The target was a hydrophobic surface binding protein from Helotiales.

Target sequence: MVAIKNIFCFITAVTAATIYQRTPATILTDITTIDTNVNALTKAVDNYNGGFFDLLTVSSAESTLETSIKNAATDTANTSPLSSADSTNILNAINHLIPDIQQALDALVAKKTTFANAGVASTVEGDLANLKKETDTFGKNLLAISSSDVEPKLSATLSTIDNDFTNAEAAF

Starting binder sequence: QSEKERIERALIQRFVRLHKRIRKLENKLEEDPDNEEAKEELEQAKRDMPALKEEMIEFELNQ

All structures and effects on binding were computed rather than measured.

## Step 1

In the predictions, H19->L + I57->V appeared to compromise binding severely. Binder H19 had rested against target T123 and hydrogen-bonded to target D127; leucine, which cannot form that bond, only grazed T123. On the binder's second helix, the shorter V57 kept target F53 but no longer reached target L56. Either loss could have contributed.

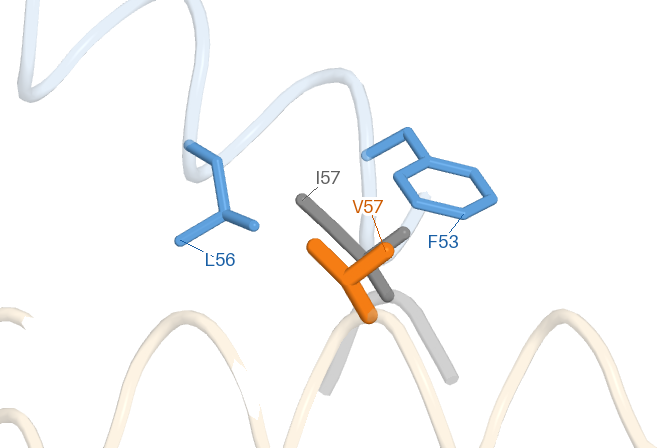
I57->V beside target F53 and L56, with the old side chain in gray, the new one in orange and target residues in blue. Throughout, dashed lines are the polar contacts of just the one model drawn; the discussion ignores those that don't recur across predictions.

## Step 2

The binder bearing I12->A + F15->L + L61->Y was predicted to bind far worse than the running best, still the starting design. Binder I12 had contacted target F52 and L55, F15 had covered target L55 and S59, and L61 had met target F53. The variant could not be placed reliably, so lost hydrophobic packing was only a plausible cause.

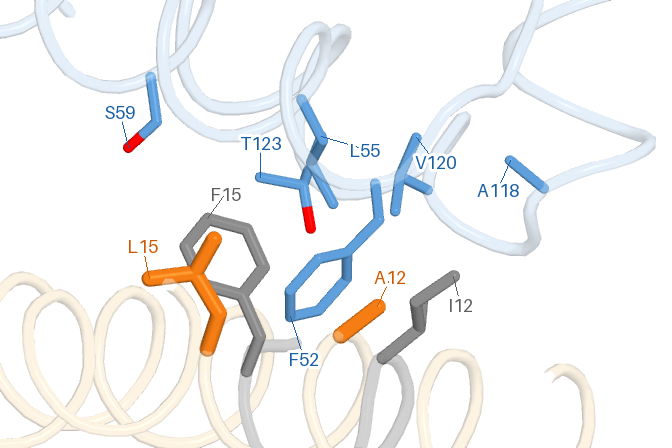
F15->L and I12->A with target F52, L55, S59, A118, V120 and T123.

## Step 3

The F15->L + V16->Q variant was computed to engage the target much less strongly than the running best did. Again, no dependable binding geometry emerged. The swaps removed the aromatic ring over target L55 and S59 and put a polar amide where valine had met target V120, both probably poor matches for a largely nonpolar patch.

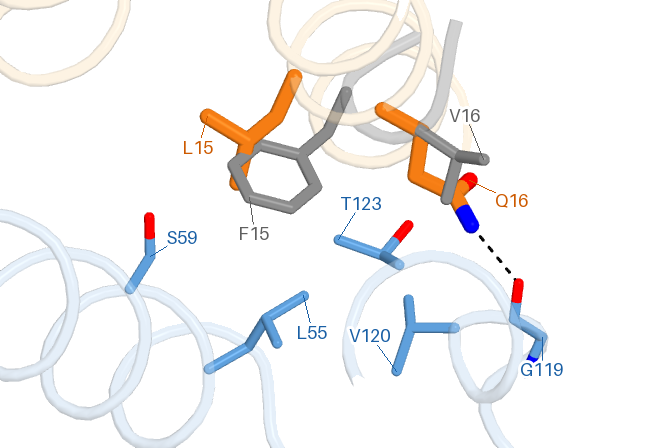
V16->Q and F15->L with target L55, S59, G119, V120 and T123.

## Step 4

Introducing E30->Q + M56->L sharply lowered the predicted affinity. At binder position 30, the salt bridge to target K133 became a hydrogen bond. Binder M56 had spanned target F52 and L56, whereas the shorter, branched leucine reached only F52. Binder L11 also lost target F52, and binder K53 its hydrogen bond to target S59, suggesting weakening across the interface.

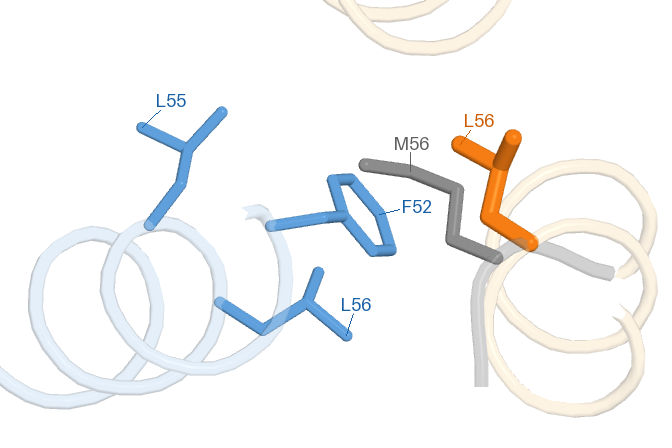
M56->L with target F52, L55 and L56.

## Step 5

When E30->K + K53->R was put into the binder, modelled affinity fell. Binder R53 preserved the lysine's contact with target L56 and hydrogen bond to target S59. The likelier cause was repulsion: binder K30 placed a positive charge beside target K133, where a salt bridge had been, and binder E26 now lay near the similarly charged target E66.

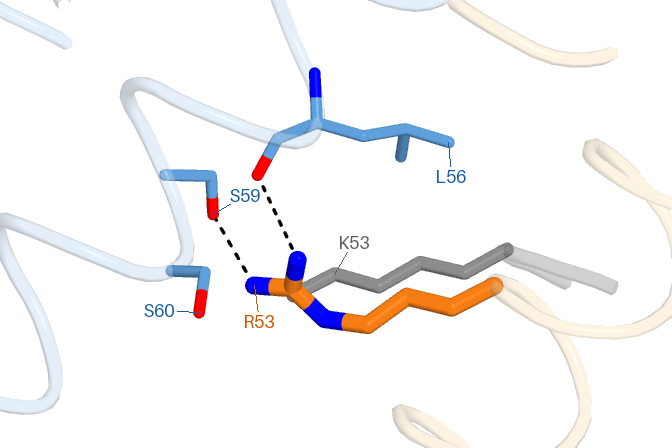
K53->R with target L56, S59 and S60.

## Step 6

With E8->R + R17->E + E30->D applied, predicted binding was enhanced, and this design became the running best. Binder R8 still lay against target F52, D30 kept the salt bridge to target K133, and position 17 had no persistent contact before or after. The gain may have been indirect: binder I12 reached target V120, and binder E60 hydrogen-bonded to the backbone of target F52, although binder F15 and K53 both let go of target S59.

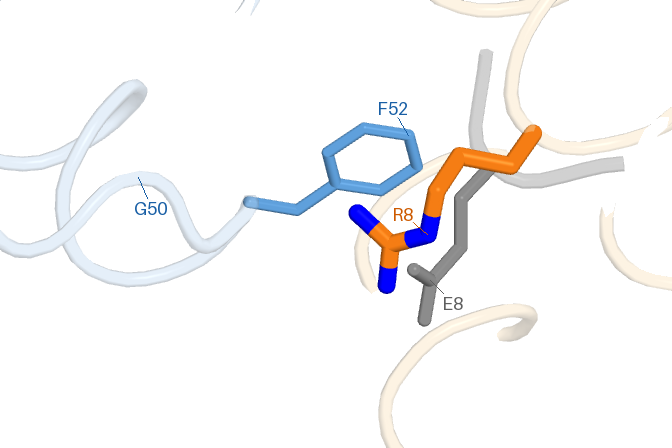
E8->R with target G50 and F52.

## Step 7

In the calculations, H19->K + K24->E appeared to be neutral, and it was not kept. Binder K19 stayed on target T123 and formed salt bridges with target E62 and D127, while position 24 remained outside the interface. Binder R23 lost its bridges to target E62 and E66, and binder E26 gained one to target K70. These exchanges may have roughly cancelled.

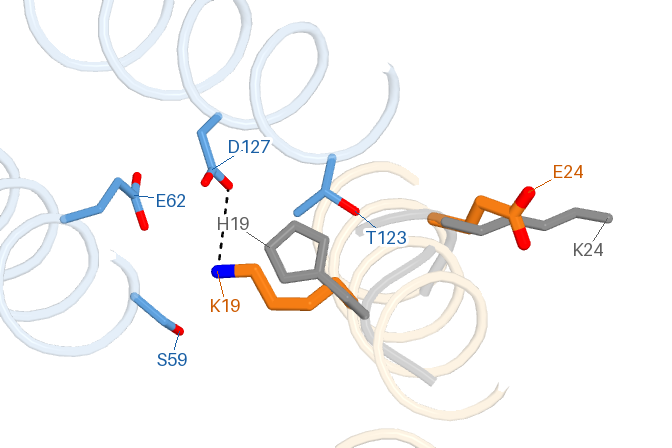
H19->K and K24->E with target S59, E62, T123 and D127.

## Step 8

The binder carrying R8->I + H19->N + F59->M was expected to hold the target far more weakly than the running best. Binder I8 retained target F52, but M59 gave up phenylalanine's contact with that ring. Binder N19 touched target T123 without bonding to D127, echoing step 1. Binder I12, E60 and L61 also lost interactions, which renewed contacts with target S59 evidently did not offset.

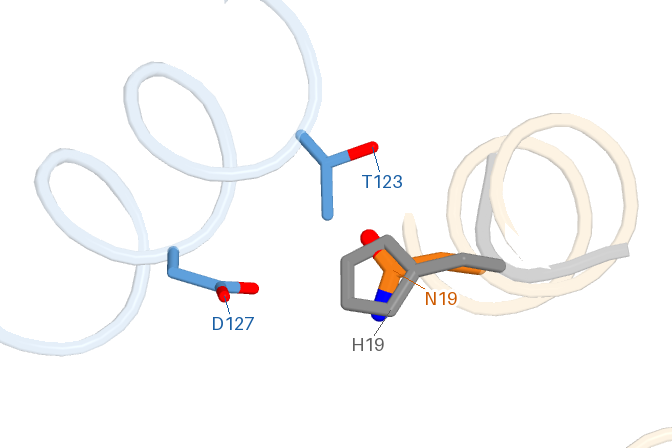
H19->N with target T123 and D127.

## Step 9

The F15->W + I57->K variant was predicted to engage the target more strongly than the running best did, and replaced it. Where binder F15 had touched only target L55, the larger indole covered target L55, L56, S59 and T123. Binder K57 maintained contact with target F53 and L56, presumably through its aliphatic stem. Tryptophan's broader coverage was the likeliest explanation, though neither swap was tested alone.

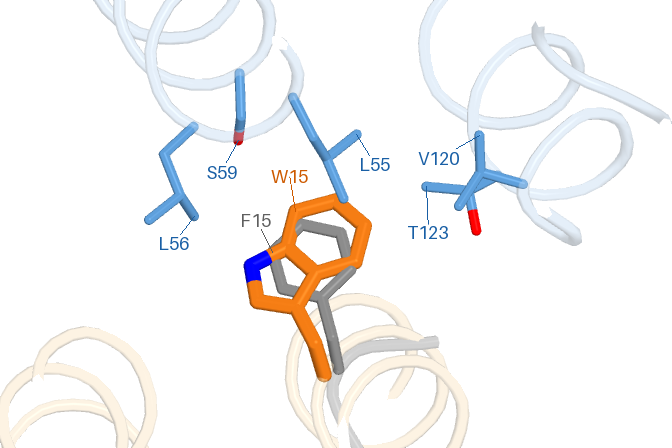
F15->W with target L55, L56, S59, V120 and T123.

## Step 10

Introducing R8->N + E60->I lowered the computed affinity. Binder E60 had lain along target G51, F52 and F53 and hydrogen-bonded to the F52 backbone; the nonpolar isoleucine kept only F53. Binder N8 met target G51 and bonded to the F52 backbone itself, but surrendered arginine's packing against F52 and its bond to the target G50 backbone, apparently an unequal trade.

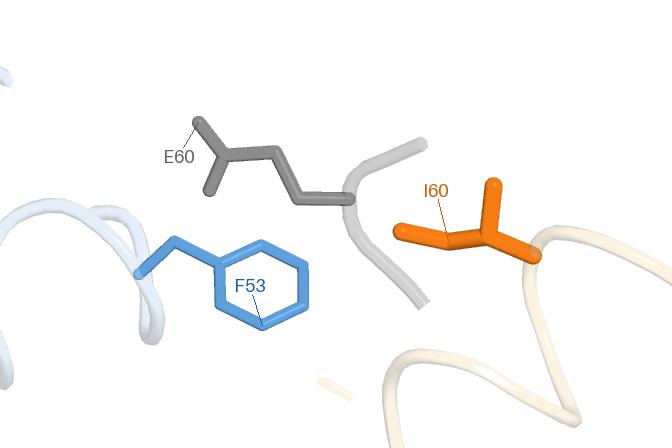
E60->I with target F53, the old binder superposed on the new pose.

## Step 11

When W15->N + E60->T was introduced, predicted affinity fell steeply, and no trustworthy pose was found. The small, polar asparagine probably could not replace the indole over target L55, L56, S59 and T123. Threonine may also have been too short to reproduce glutamate's bond to the backbone of target F52.

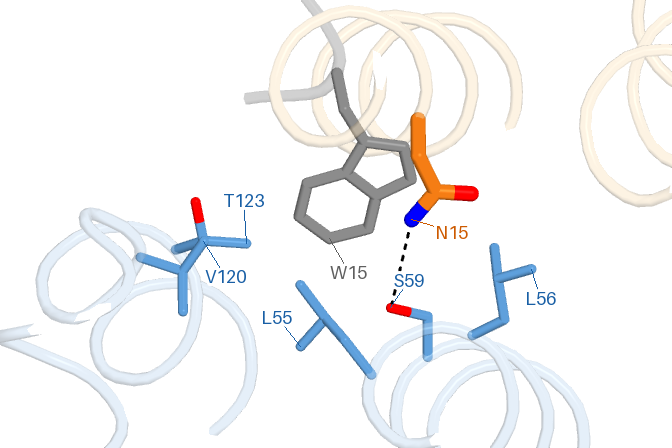
W15->N with target L55, L56, S59, V120 and T123.

## Step 12

With N27->Q + D30->E + K53->E applied, modelled binding was about maintained, and the running best stood. Binder Q27 lost asparagine's hydrogen bond to target K133. Binder D30 had by now only skimmed target K70 and K133; glutamate restored the K133 salt bridge but approached the acidic target E134, perhaps offsetting the benefit. Binder E53 still contacted target L56 despite its reversed charge.

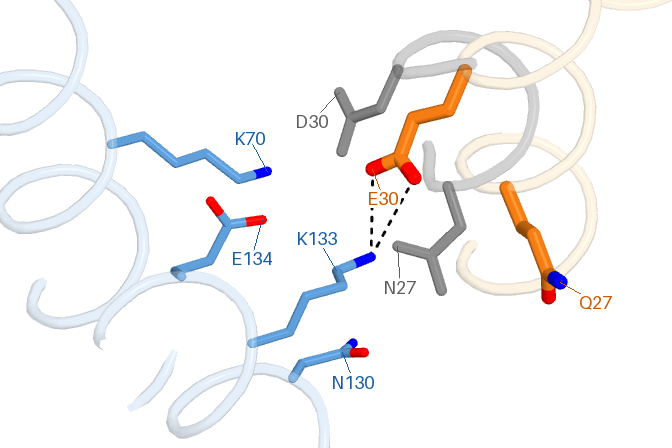
D30->E and N27->Q with target K70, N130, K133 and E134.

## Step 13

As modelled, R8->H + L11->R + L61->Y appeared to impair binding greatly. Binder H8 lost the bond to the target G50 backbone and merely brushed target F52, R11 abandoned leucine's contact with F52, and Y61 left target F53. All three swaps thus loosened the hold on the target's paired phenylalanines, which probably explained the decline.

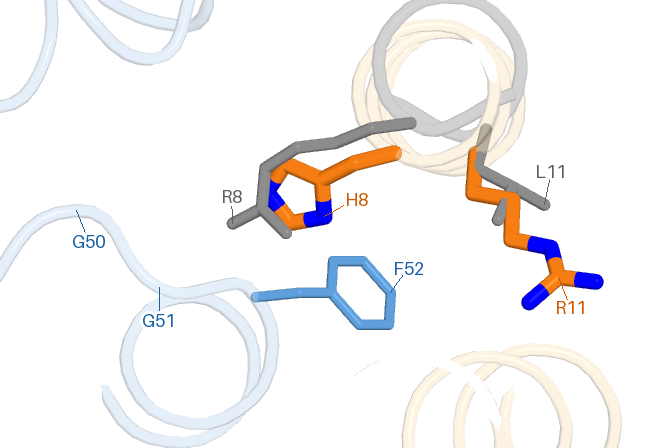
R8->H and L11->R with target G50, G51 and F52.

## Step 14

The binder bearing M56->I + L61->F was predicted to adhere far less well than the running best. Binder I56 still met target F52, but the bulkier F61 lost target F53, as tyrosine had. Binder R8 and L11 also came away from target F52, and I12 from target V120. Side-chain shape therefore seemed to matter here, beyond hydrophobicity alone.

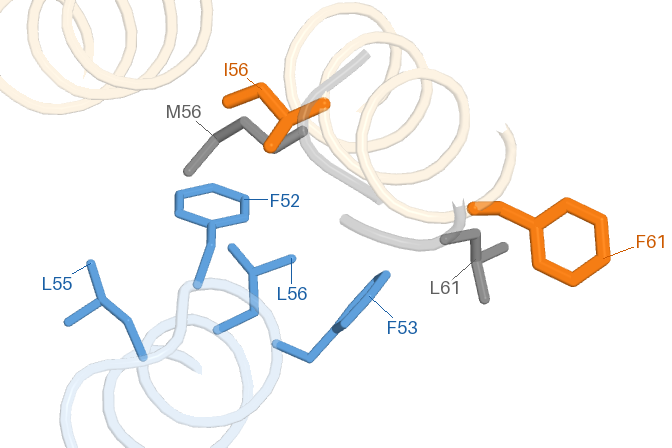
M56->I and L61->F with target F52, F53, L55 and L56.

## Step 15

The H19->F + R23->F + K57->R variant was calculated to engage the target much more weakly than the running best did, and its placement was uncertain. Binder H19 had bonded to target D127, R23 had bridged target E62, E66 and D127, and K57 had leaned on target F53 and L56. The new phenylalanines presumably left the acidic cluster without polar partners.

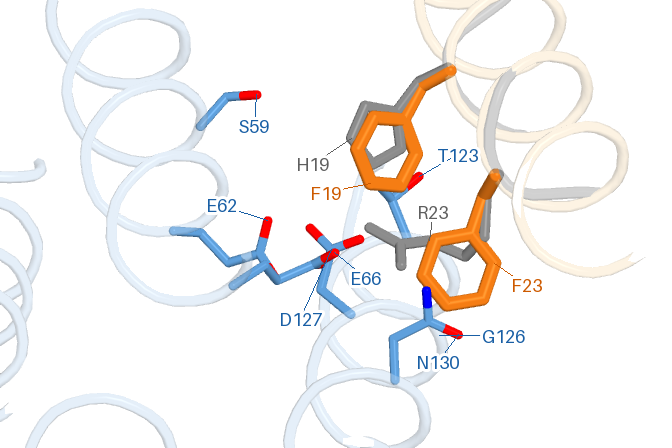
R23->F and H19->F, superposed on the earlier design's pose, near target E62, E66, T123, D127 and N130.

## Step 16

Introducing I12->T + R23->K raised the predicted affinity, and both swaps were carried forward. Binder K23 preserved the salt bridges to target E62, E66 and D127, added a hydrogen bond to target S63, and lay against E66 instead of G126, D127 and N130. Binder T12 exchanged isoleucine's packing for light contact with target F52, A118, G119 and V120. The contacts pointed to lysine as the source of the gain, without isolating it.

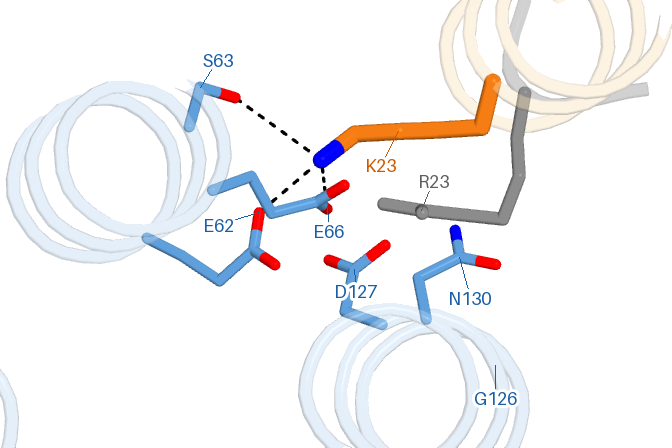
R23->K with target E62, S63, E66, G126, D127 and N130.

## Step 17

When L11->N + M56->E was put into the binder, expected affinity dropped sharply. Binder N11 scarcely reached target F52, which leucine had packed against. Binder E56 kept F52 and traded target L56 for F53, probably at the cost of placing a charge against nonpolar rings. Binder R8 also lost target F52, K57 lost target L56, and K23 its bridge to target D127.

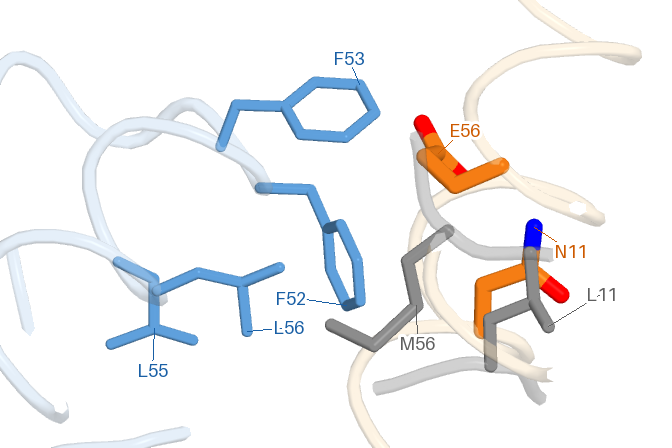
M56->E and L11->N with target F52, F53, L55 and L56.

## Final design and target preferences

The best design came from step 16 and carried E8->R + I12->T + F15->W + R17->E + R23->K + E30->D + I57->K. It was predicted to bind far better than the starting design, with a confidently modelled interface.

Final binder sequence: QSEKERIRRALTQRWVELHKRIKKLENKLDEDPDNEEAKEELEQAKRDMPALKEEMKEFELNQ

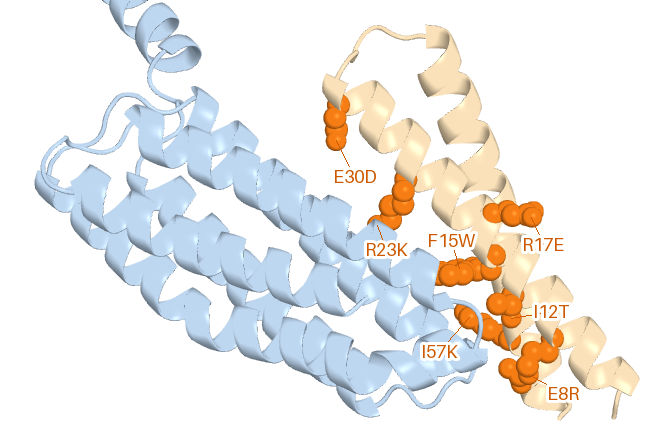
The final complex, with the target in pale blue, the binder in pale orange and side chains differing from the start as orange spheres.

The predictions favored close packing around target F52, F53, L55 and L56. Binder R8, L11, M56 and F59 surrounded F52, E60 bonded to its backbone, K57 and L61 met F53, and K53 met L56. Binder position 15 did best with a large aromatic ring, 56 with flexible methionine, and 11 and 61 with leucine. Opposite target E62, E66 and D127, the predictions favored a cation at binder position 23, with lysine in the best design, and a donor able to reach D127 at 19, either histidine or lysine. An acid suited binder position 30, near target K70 and K133.

Because swaps always came in groups, individual liabilities remained inferences. The predictions disfavored binders with smaller side chains at 15, polar ones at 11, branched or acidic ones at 56, isoleucine or threonine at 60, aromatic rings at 61, a positive charge at 30, or nonpolar residues at 19 and 23.